# Side-chain changes in a minibinder against Cas2

The starting design is a 79-residue minibinder modelled on the CRISPR-associated endoribonuclease Cas2 from Halobacteria. All structures and binding effects here are computed, not measured.

Target sequence: MFVVIVYDVRAGRTQEICNYLRRWLDWRQNSVFDGHLTQSEYERVLSWLQTFVNSGEQVLVYTTTRADTLDIEEIGDEREEKRFL

Starting binder: SMVEKILEELDKELRKLGYPDAVDKVREQFTSGKVGEAFIVISTFMKDELKLSLSEIAKIMETVFKKAGVEDVEIVAIN

The binder's terminal strand, from Glu74 to Ile78, pairs backbone to backbone with target Val59, Val61 and Thr63. Its third and fourth helices lie on the target's sheet, with binder Phe39, Ser43 and Phe65 around target Tyr62 and binder Leu54 against target Val6 and Leu60. Residues below belong to the binder unless marked as the target's.

## Trial 1: Gly36→Val, Ile40→Leu, Val73→Gln, Asn79→Ile

Ile40, in the third helix, packs against target Arg28 and Val32; the other three residues only graze the target. Carrying these changes, the binder is predicted to bind worse than the starting design.

Val36 reaches target Phe2, and Leu40 moves to target Val4. Gln73 hydrogen-bonds to target Tyr62 while Ser43 lets go of it, so the new contacts may simply displace better ones.

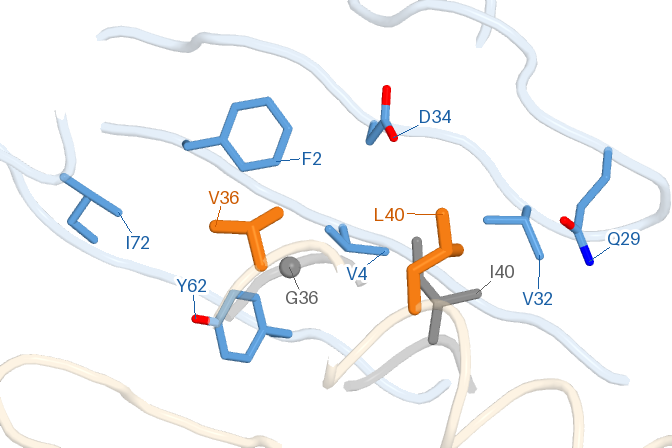
Ile40→Leu and Gly36→Val near target Phe2, Val4 and Val32, with old side chains gray, new ones orange and target residues blue. In every panel, a dashed line is a polar contact in that particular model; some don't hold up in repeat predictions, and the text doesn't count them.

## Trial 2: Phe30→Lys, Glu74→Lys

Loop residue Phe30 has no lasting contact, and Glu74 pairs through its backbone with target Thr63. These changes leave the binder's predicted hold tighter, and both are carried forward.

Lys74 keeps the pairing. Lys30 lies against target Phe84, and Gln29 and Thr31 form backbone hydrogen bonds with the target's C-terminal tail. Those bonds may help, as may added positive charge near an acidic target.

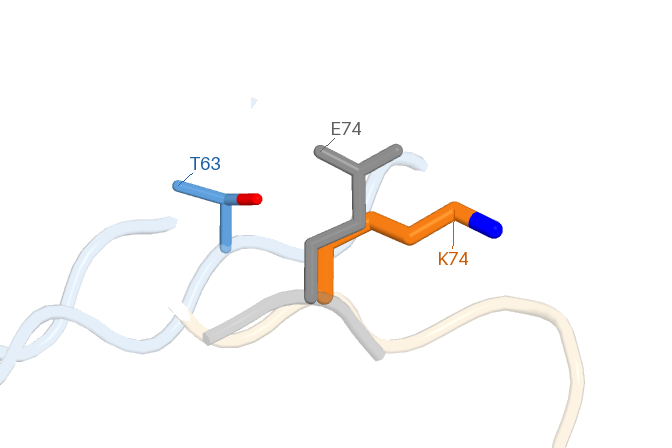
Glu74→Lys beside target Thr63.

## Trial 3: Thr31→Lys, Lys74→Glu

Thr31 holds target Arg83 and Leu85 in the tail, and Lys74 pairs with target Thr63. Versus the best design so far, this variant is probably an equally good binder, and it is not kept.

Glu74 preserves the pairing, which needs only backbone atoms. Several tail contacts disappear at no evident cost, suggesting they contribute little.

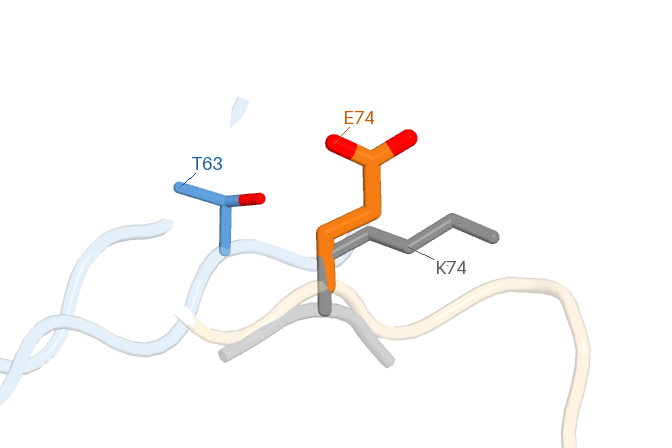
Lys74→Glu beside target Thr63.

## Trial 4: Arg27→Tyr, Leu54→Tyr, Val76→Trp, Asn79→Lys

Arg27 touches target Leu85, Val76 pairs with target Val61, and Asn79 makes only glancing contact. Leu54, in the fourth helix, nestles among target Val6, Tyr7, Asp8, Gln58, Val59 and Leu60. After these changes, the binder likely binds far more loosely.

Tyr27 loses contact, Trp76 reaches target Leu46, and Lys79 meets target Val53. Tyr54 keeps leucine's neighbors, but the binder shifts, perhaps because the ring is too bulky there.

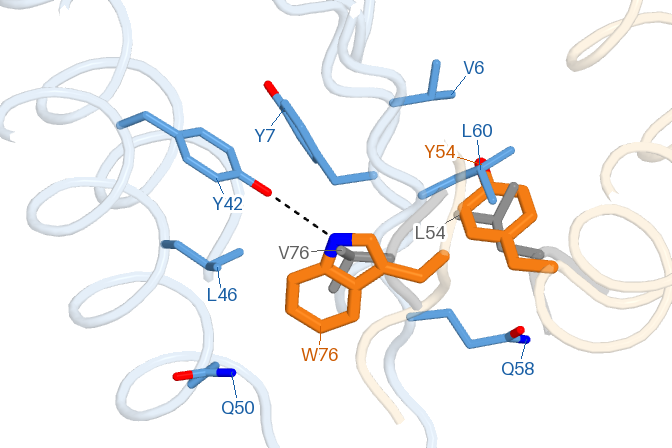
Leu54→Tyr and Val76→Trp with target Val6, Leu46 and Leu60.

## Trial 5: Ala38→Val, Ser53→Asp, Leu54→Ser, Ile75→Arg

Leu54 fills its site on the sheet and Ile75 rests on target Tyr62, while Ala38 and Ser53 hardly reach the target. Carrying these changes, the binder is severely impaired in predicted binding.

No reliable placement emerges, so new contacts cannot be read. Replacing two hydrophobic contact residues with polar ones is a plausible cause.

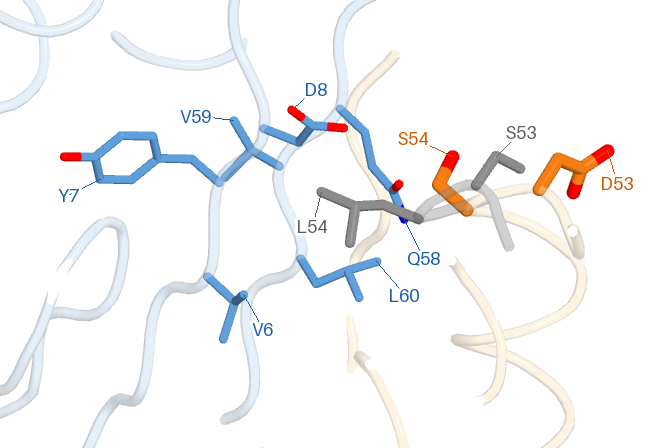
Leu54→Ser and Ser53→Asp near target Val6, Asp8 and Gln58.

## Trial 6: Val26→Ala, Phe39→Met, Leu54→Asp, Ala77→Glu

Phe39 packs against target Tyr62 and Leu54 against the sheet; Val26 and Ala77 are peripheral. Introducing these changes sharply lowers the computed affinity.

Met39 still meets target Tyr62, and Glu77 reaches target Leu60. Asp54 gives up target Val6, Tyr7 and Val59 and sits near target Asp8. Lost packing and repulsion between the carboxylates probably both hurt.

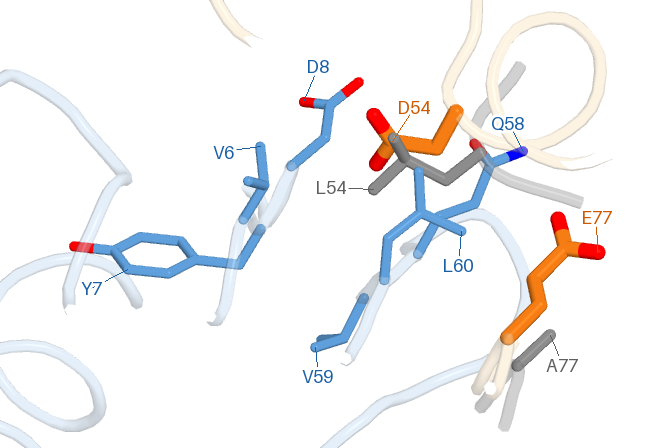
Leu54→Asp and Ala77→Glu near target Asp8 and Leu60.

## Trial 7: Glu28→Asp, Glu37→Asp

These helical glutamates brush target Phe84 and Lys82, respectively. With both shortened, the binder is predicted to bind like the best design so far, which stays in place.

Asp28 makes no stable contact. Asp37 forms a salt bridge with target Arg28 but also approaches target Asp34, so attraction and repulsion may cancel.

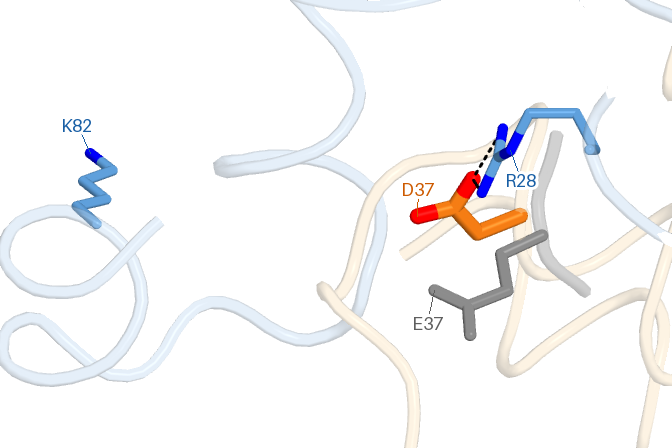
Glu37→Asp with target Arg28 and Lys82.

## Trial 8: Thr31→Glu, Val73→Asn

Thr31 holds the target's tail, and strand residue Val73 skims target Tyr62, Thr63 and Thr64. The changes leave the modelled hold about as it was and are not kept.

Glu31 lets go of the tail, while Asn73 settles against target Tyr62 and Thr64. Once more, the tail contacts look dispensable.

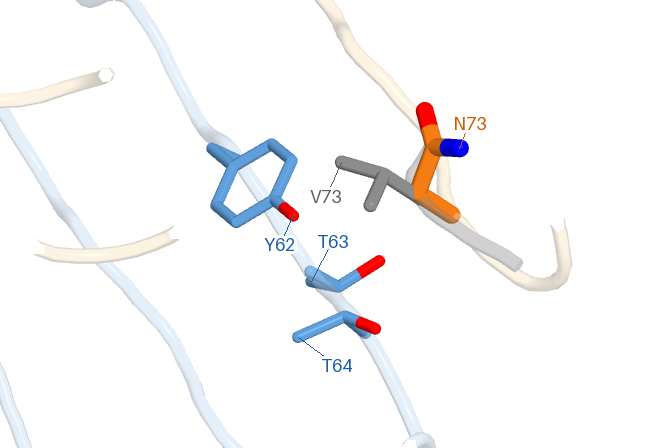
Val73→Asn beside target Tyr62, Thr63 and Thr64.

## Trial 9: Lys30→Met, Gly36→Trp, Ala38→Trp, Ser55→Gln

Lys30 touches target Phe84, Ser55 hydrogen-bonds to target Gln58 through backbone and side chain, and Gly36 and Ala38 make little contact. Versus the best design so far, this variant is probably the weaker binder.

Trp36 reaches target Phe2 and Leu70, and Trp38 reaches target Ile75. Met30 loses contact and Gln55 loses both hydrogen bonds. The added bulk apparently cannot replace bonds that a short serine is well placed to make.

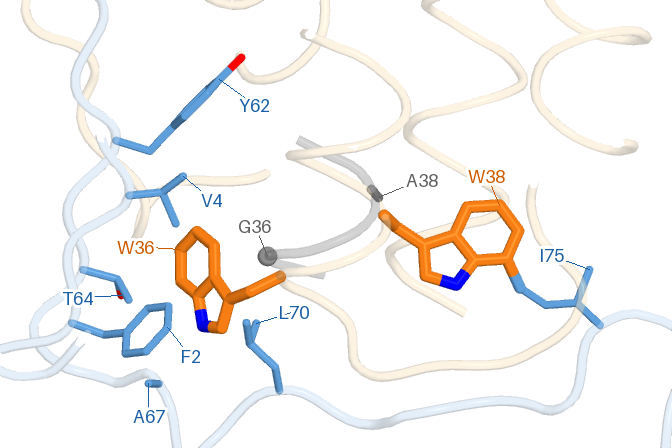
Gly36→Trp and Ala38→Trp near target Phe2, Leu70 and Ile75.

## Trial 10: Ser53→Arg, Leu54→Gln

Loop residue Ser53 grazes target Gln58, next to the closely packed Leu54. After these changes, the binder is expected to bind much more loosely.

Arg53 lies against target Gln58. Gln54 keeps its backbone hydrogen bond but loses target Val6, Tyr7, Asp8 and Val59, and the binder shifts. Even an uncharged polar group seems a poor substitute for leucine.

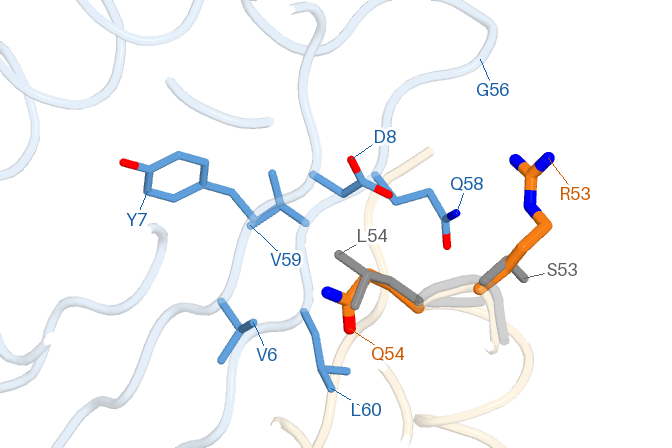
Leu54→Gln and Ser53→Arg near target Val6, Gln58 and Leu60.

## Trial 11: Ser1→Trp, Gly33→Arg

Neither the N-terminal Ser1 nor loop residue Gly33 has a lasting target contact. Carrying these changes, the binder is greatly impaired in predicted binding.

Both new residues hydrogen-bond to target Asp71, and tail contacts are lost, which does not explain so large a drop. The loop may need a backbone shape that glycine adopts easily.

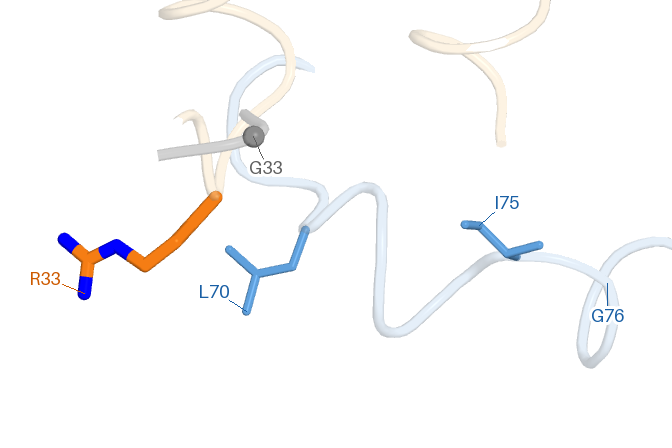
Gly33→Arg near target Leu70, Ile75 and Gly76.

## Trial 12: Arg27→Phe, Lys30→Trp, Ser43→Phe, Met61→Leu

Arg27 and Lys30 touch the target's tail, Ser43 hydrogen-bonds to target Tyr62, and Met61 skims that ring. Introducing these changes greatly lowers the predicted affinity.

Phe27 and Trp30 find no stable partner, and Leu61 stays marginal. Phe43 packs against target Val6, Leu60 and Tyr62 but cannot hydrogen-bond, and it may crowd a space suited to serine.

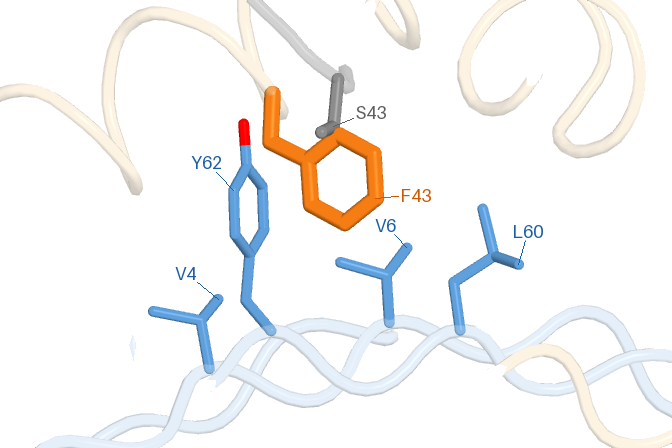
Ser43→Phe with target Val6, Leu60 and Tyr62.

## Trial 13: Gly36→Pro, Ile78→Leu

Gly36 grazes target Phe2 and Val4. Ile78 sits between a target helix and strand, against their Leu46, Leu49, Gln50, Val53 and Val59. Carrying these changes, the binder is computed to bind like the best design so far and does not replace it.

The binder shifts, and Pro36 meets target Phe2 and Tyr62. Leu78 trades target Leu49 and Val53 for Val61, so this groove seems to accept either branched side chain.

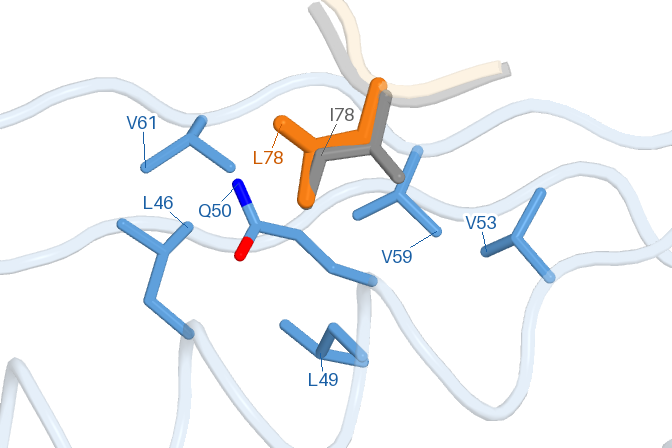
Ile78→Leu among target Leu46, Val53, Val59 and Val61.

## Trial 14: Leu7→His, Ile40→Leu, Asp72→Asn, Ile78→Asn

Leu7 touches target Leu85, Ile40 packs against target Val4, Arg28 and Val32, Asp72 contacts target Thr64 and Arg66, and Ile78 fills the groove. These changes leave the predicted hold far looser.

The complex has no dependable arrangement. A polar amide in the hydrophobic groove is a likely contributor, though His7 could also disturb the binder's fold.

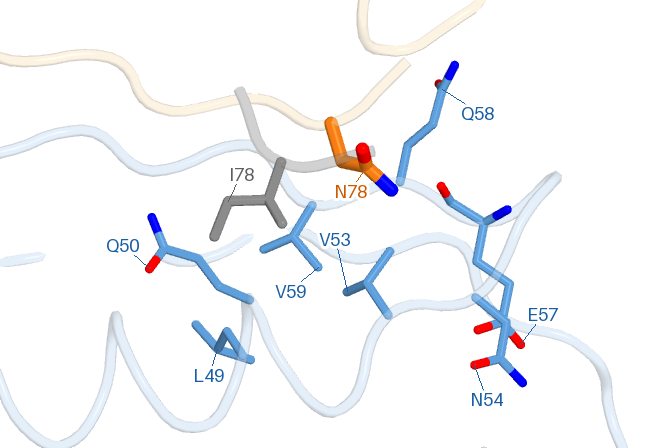
Ile78→Asn, laid onto the earlier design's pose, near target Leu49, Val53 and Val59.

## Trial 15: Arg27→Gln, Ile57→Leu, Asp72→Thr, Asn79→Ile

Arg27 touches target Leu85, Ile57 rests on target Leu60, Asp72 lies by target Arg66, and Asn79 is marginal. Versus the best design so far, this variant is probably a much weaker binder.

Gln27 loses contact, Leu57 keeps target Leu60, and Thr72 pairs with target Thr65. These modest differences do not explain the drop, though losing a negative charge beside target Arg66 may matter.

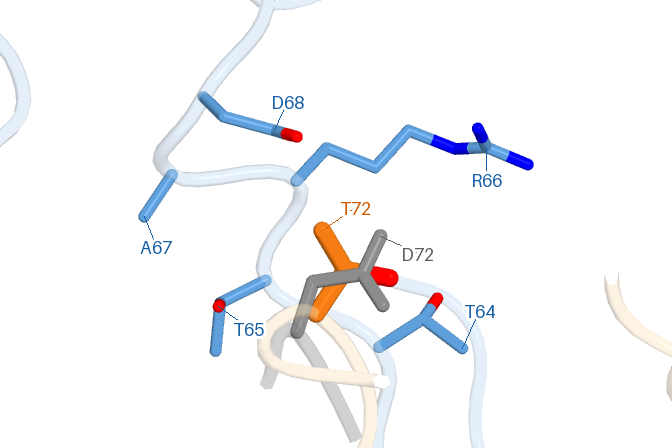
Asp72→Thr near target Thr64, Thr65 and Arg66.

## Trial 16: Arg27→Met, Ile57→Arg, Ile78→Met, Asn79→Gln

Arg27 meets the tail, Ile57 covers target Leu60, Ile78 occupies the groove, and Asn79 skims its edge. After these changes, the binder likely binds far more loosely.

Met78 keeps isoleucine's partners, but Met27 loses contact, Arg57 leaves target Leu60, and the binder shifts. The lost hydrophobic packing may contribute, although every variant replacing Arg27 has also fared badly in the predictions.

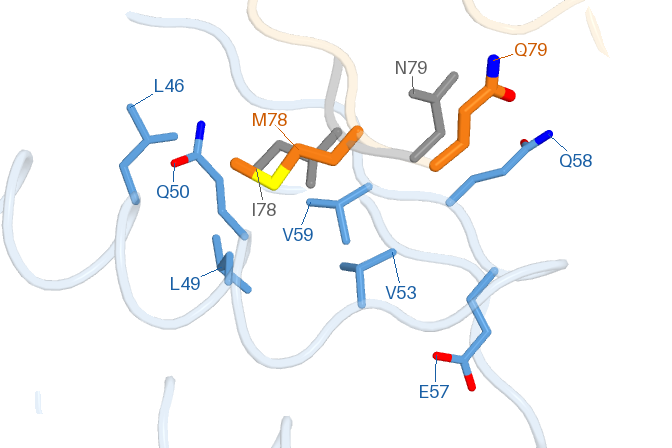
Ile78→Met and Asn79→Gln near target Leu46, Val53 and Val59.

## Trial 17: Lys30→Leu, Ser53→Gln

Lys30 lies against target Phe84, and Ser53 brushes target Gln58. Carrying these changes, the binder is impaired in predicted binding.

Leu30 and its neighbors release the tail, while Gln53 remains peripheral. Similar losses were harmless in other trials, so the contacts leave the cause open.

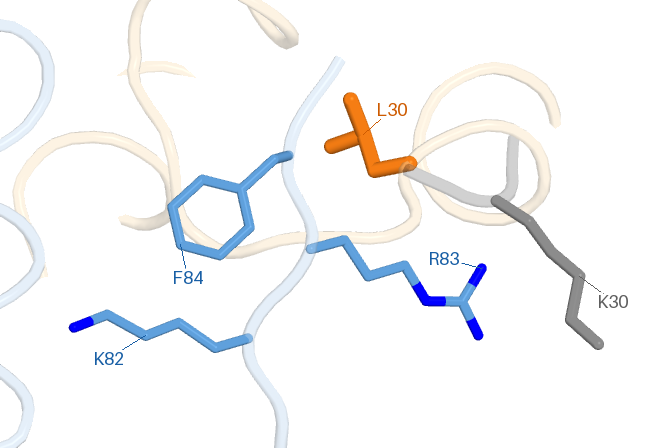
Lys30→Leu near target Lys82, Arg83 and Phe84.

## Trial 18: Lys30→Phe, Glu56→Lys, Met61→Leu, Val76→Phe

Lys30 touches target Phe84, Glu56 has no lasting contact, and Met61 skims target Tyr62. Val76 pairs with target Val61 through its backbone alone. Introducing these changes raises the predicted affinity, and all are carried forward.

The binder shifts and releases the tail, and Phe39 gains target Val4 and Leu60. Of the new residues, only Phe76 makes steady contact, adding packing against target Leu46 and Val61 to the pairing. Filling that hydrophobic patch plausibly helps, but no variant isolates it, and Trp76 also reached target Leu46 in a much poorer design.

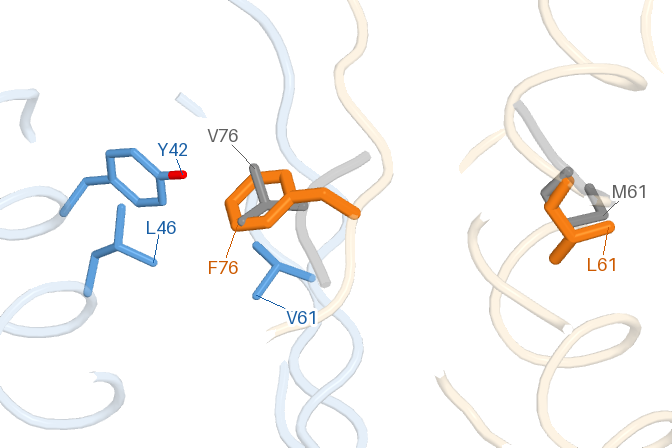
Val76→Phe and Met61→Leu, with the old binder laid onto the new pose, and target Tyr42, Leu46 and Val61.

## The final design

The best design overall comes from trial 18. It differs from the start by Glu56→Lys, Met61→Leu, Glu74→Lys and Val76→Phe, has a confidently modelled interface, and is predicted to bind far better.

Final binder: SMVEKILEELDKELRKLGYPDAVDKVREQFTSGKVGEAFIVISTFMKDELKLSLSKIAKILETVFKKAGVEDVKIFAIN

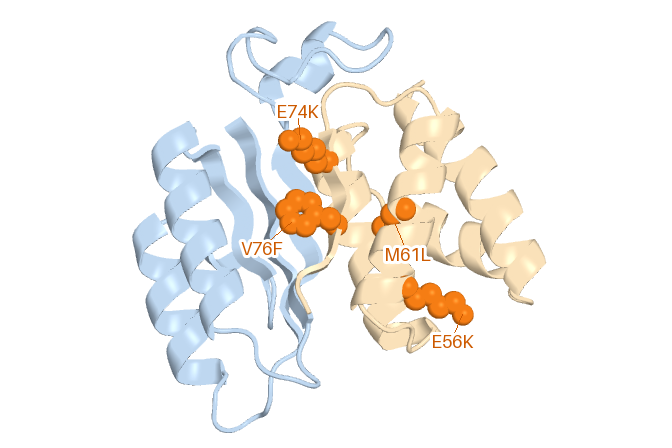
The final complex, with the target pale blue, the binder pale orange and side chains that differ from the start as orange spheres.

## What this target wants from a binder

The predictions favor a strand that extends the target's sheet, with binder positions 74, 76 and 78 pairing with target Thr63, Val61 and Val59. They favor hydrophobic side chains toward target Leu46: phenylalanine at 76, and isoleucine or leucine at 78.

On the sheet's face, they favor leucine at 54, where aromatic, polar and acidic replacements all appear in much poorer variants. Ser55 supplies hydrogen bonds to target Gln58, Phe39, Phe65, Val73 and Ile75 surround target Tyr62, and Ile40 covers target Val4 and Val32. Arg27, Gly33, Ile57 and Asp72 also seem worth keeping, though they were only changed alongside other residues.

The predictions argue against polar groups at the hydrophobic anchors, negative charge beside target Asp8, and a bulky ring at binder position 43. They give little reason to pursue the target's tail, which the final design largely lets go.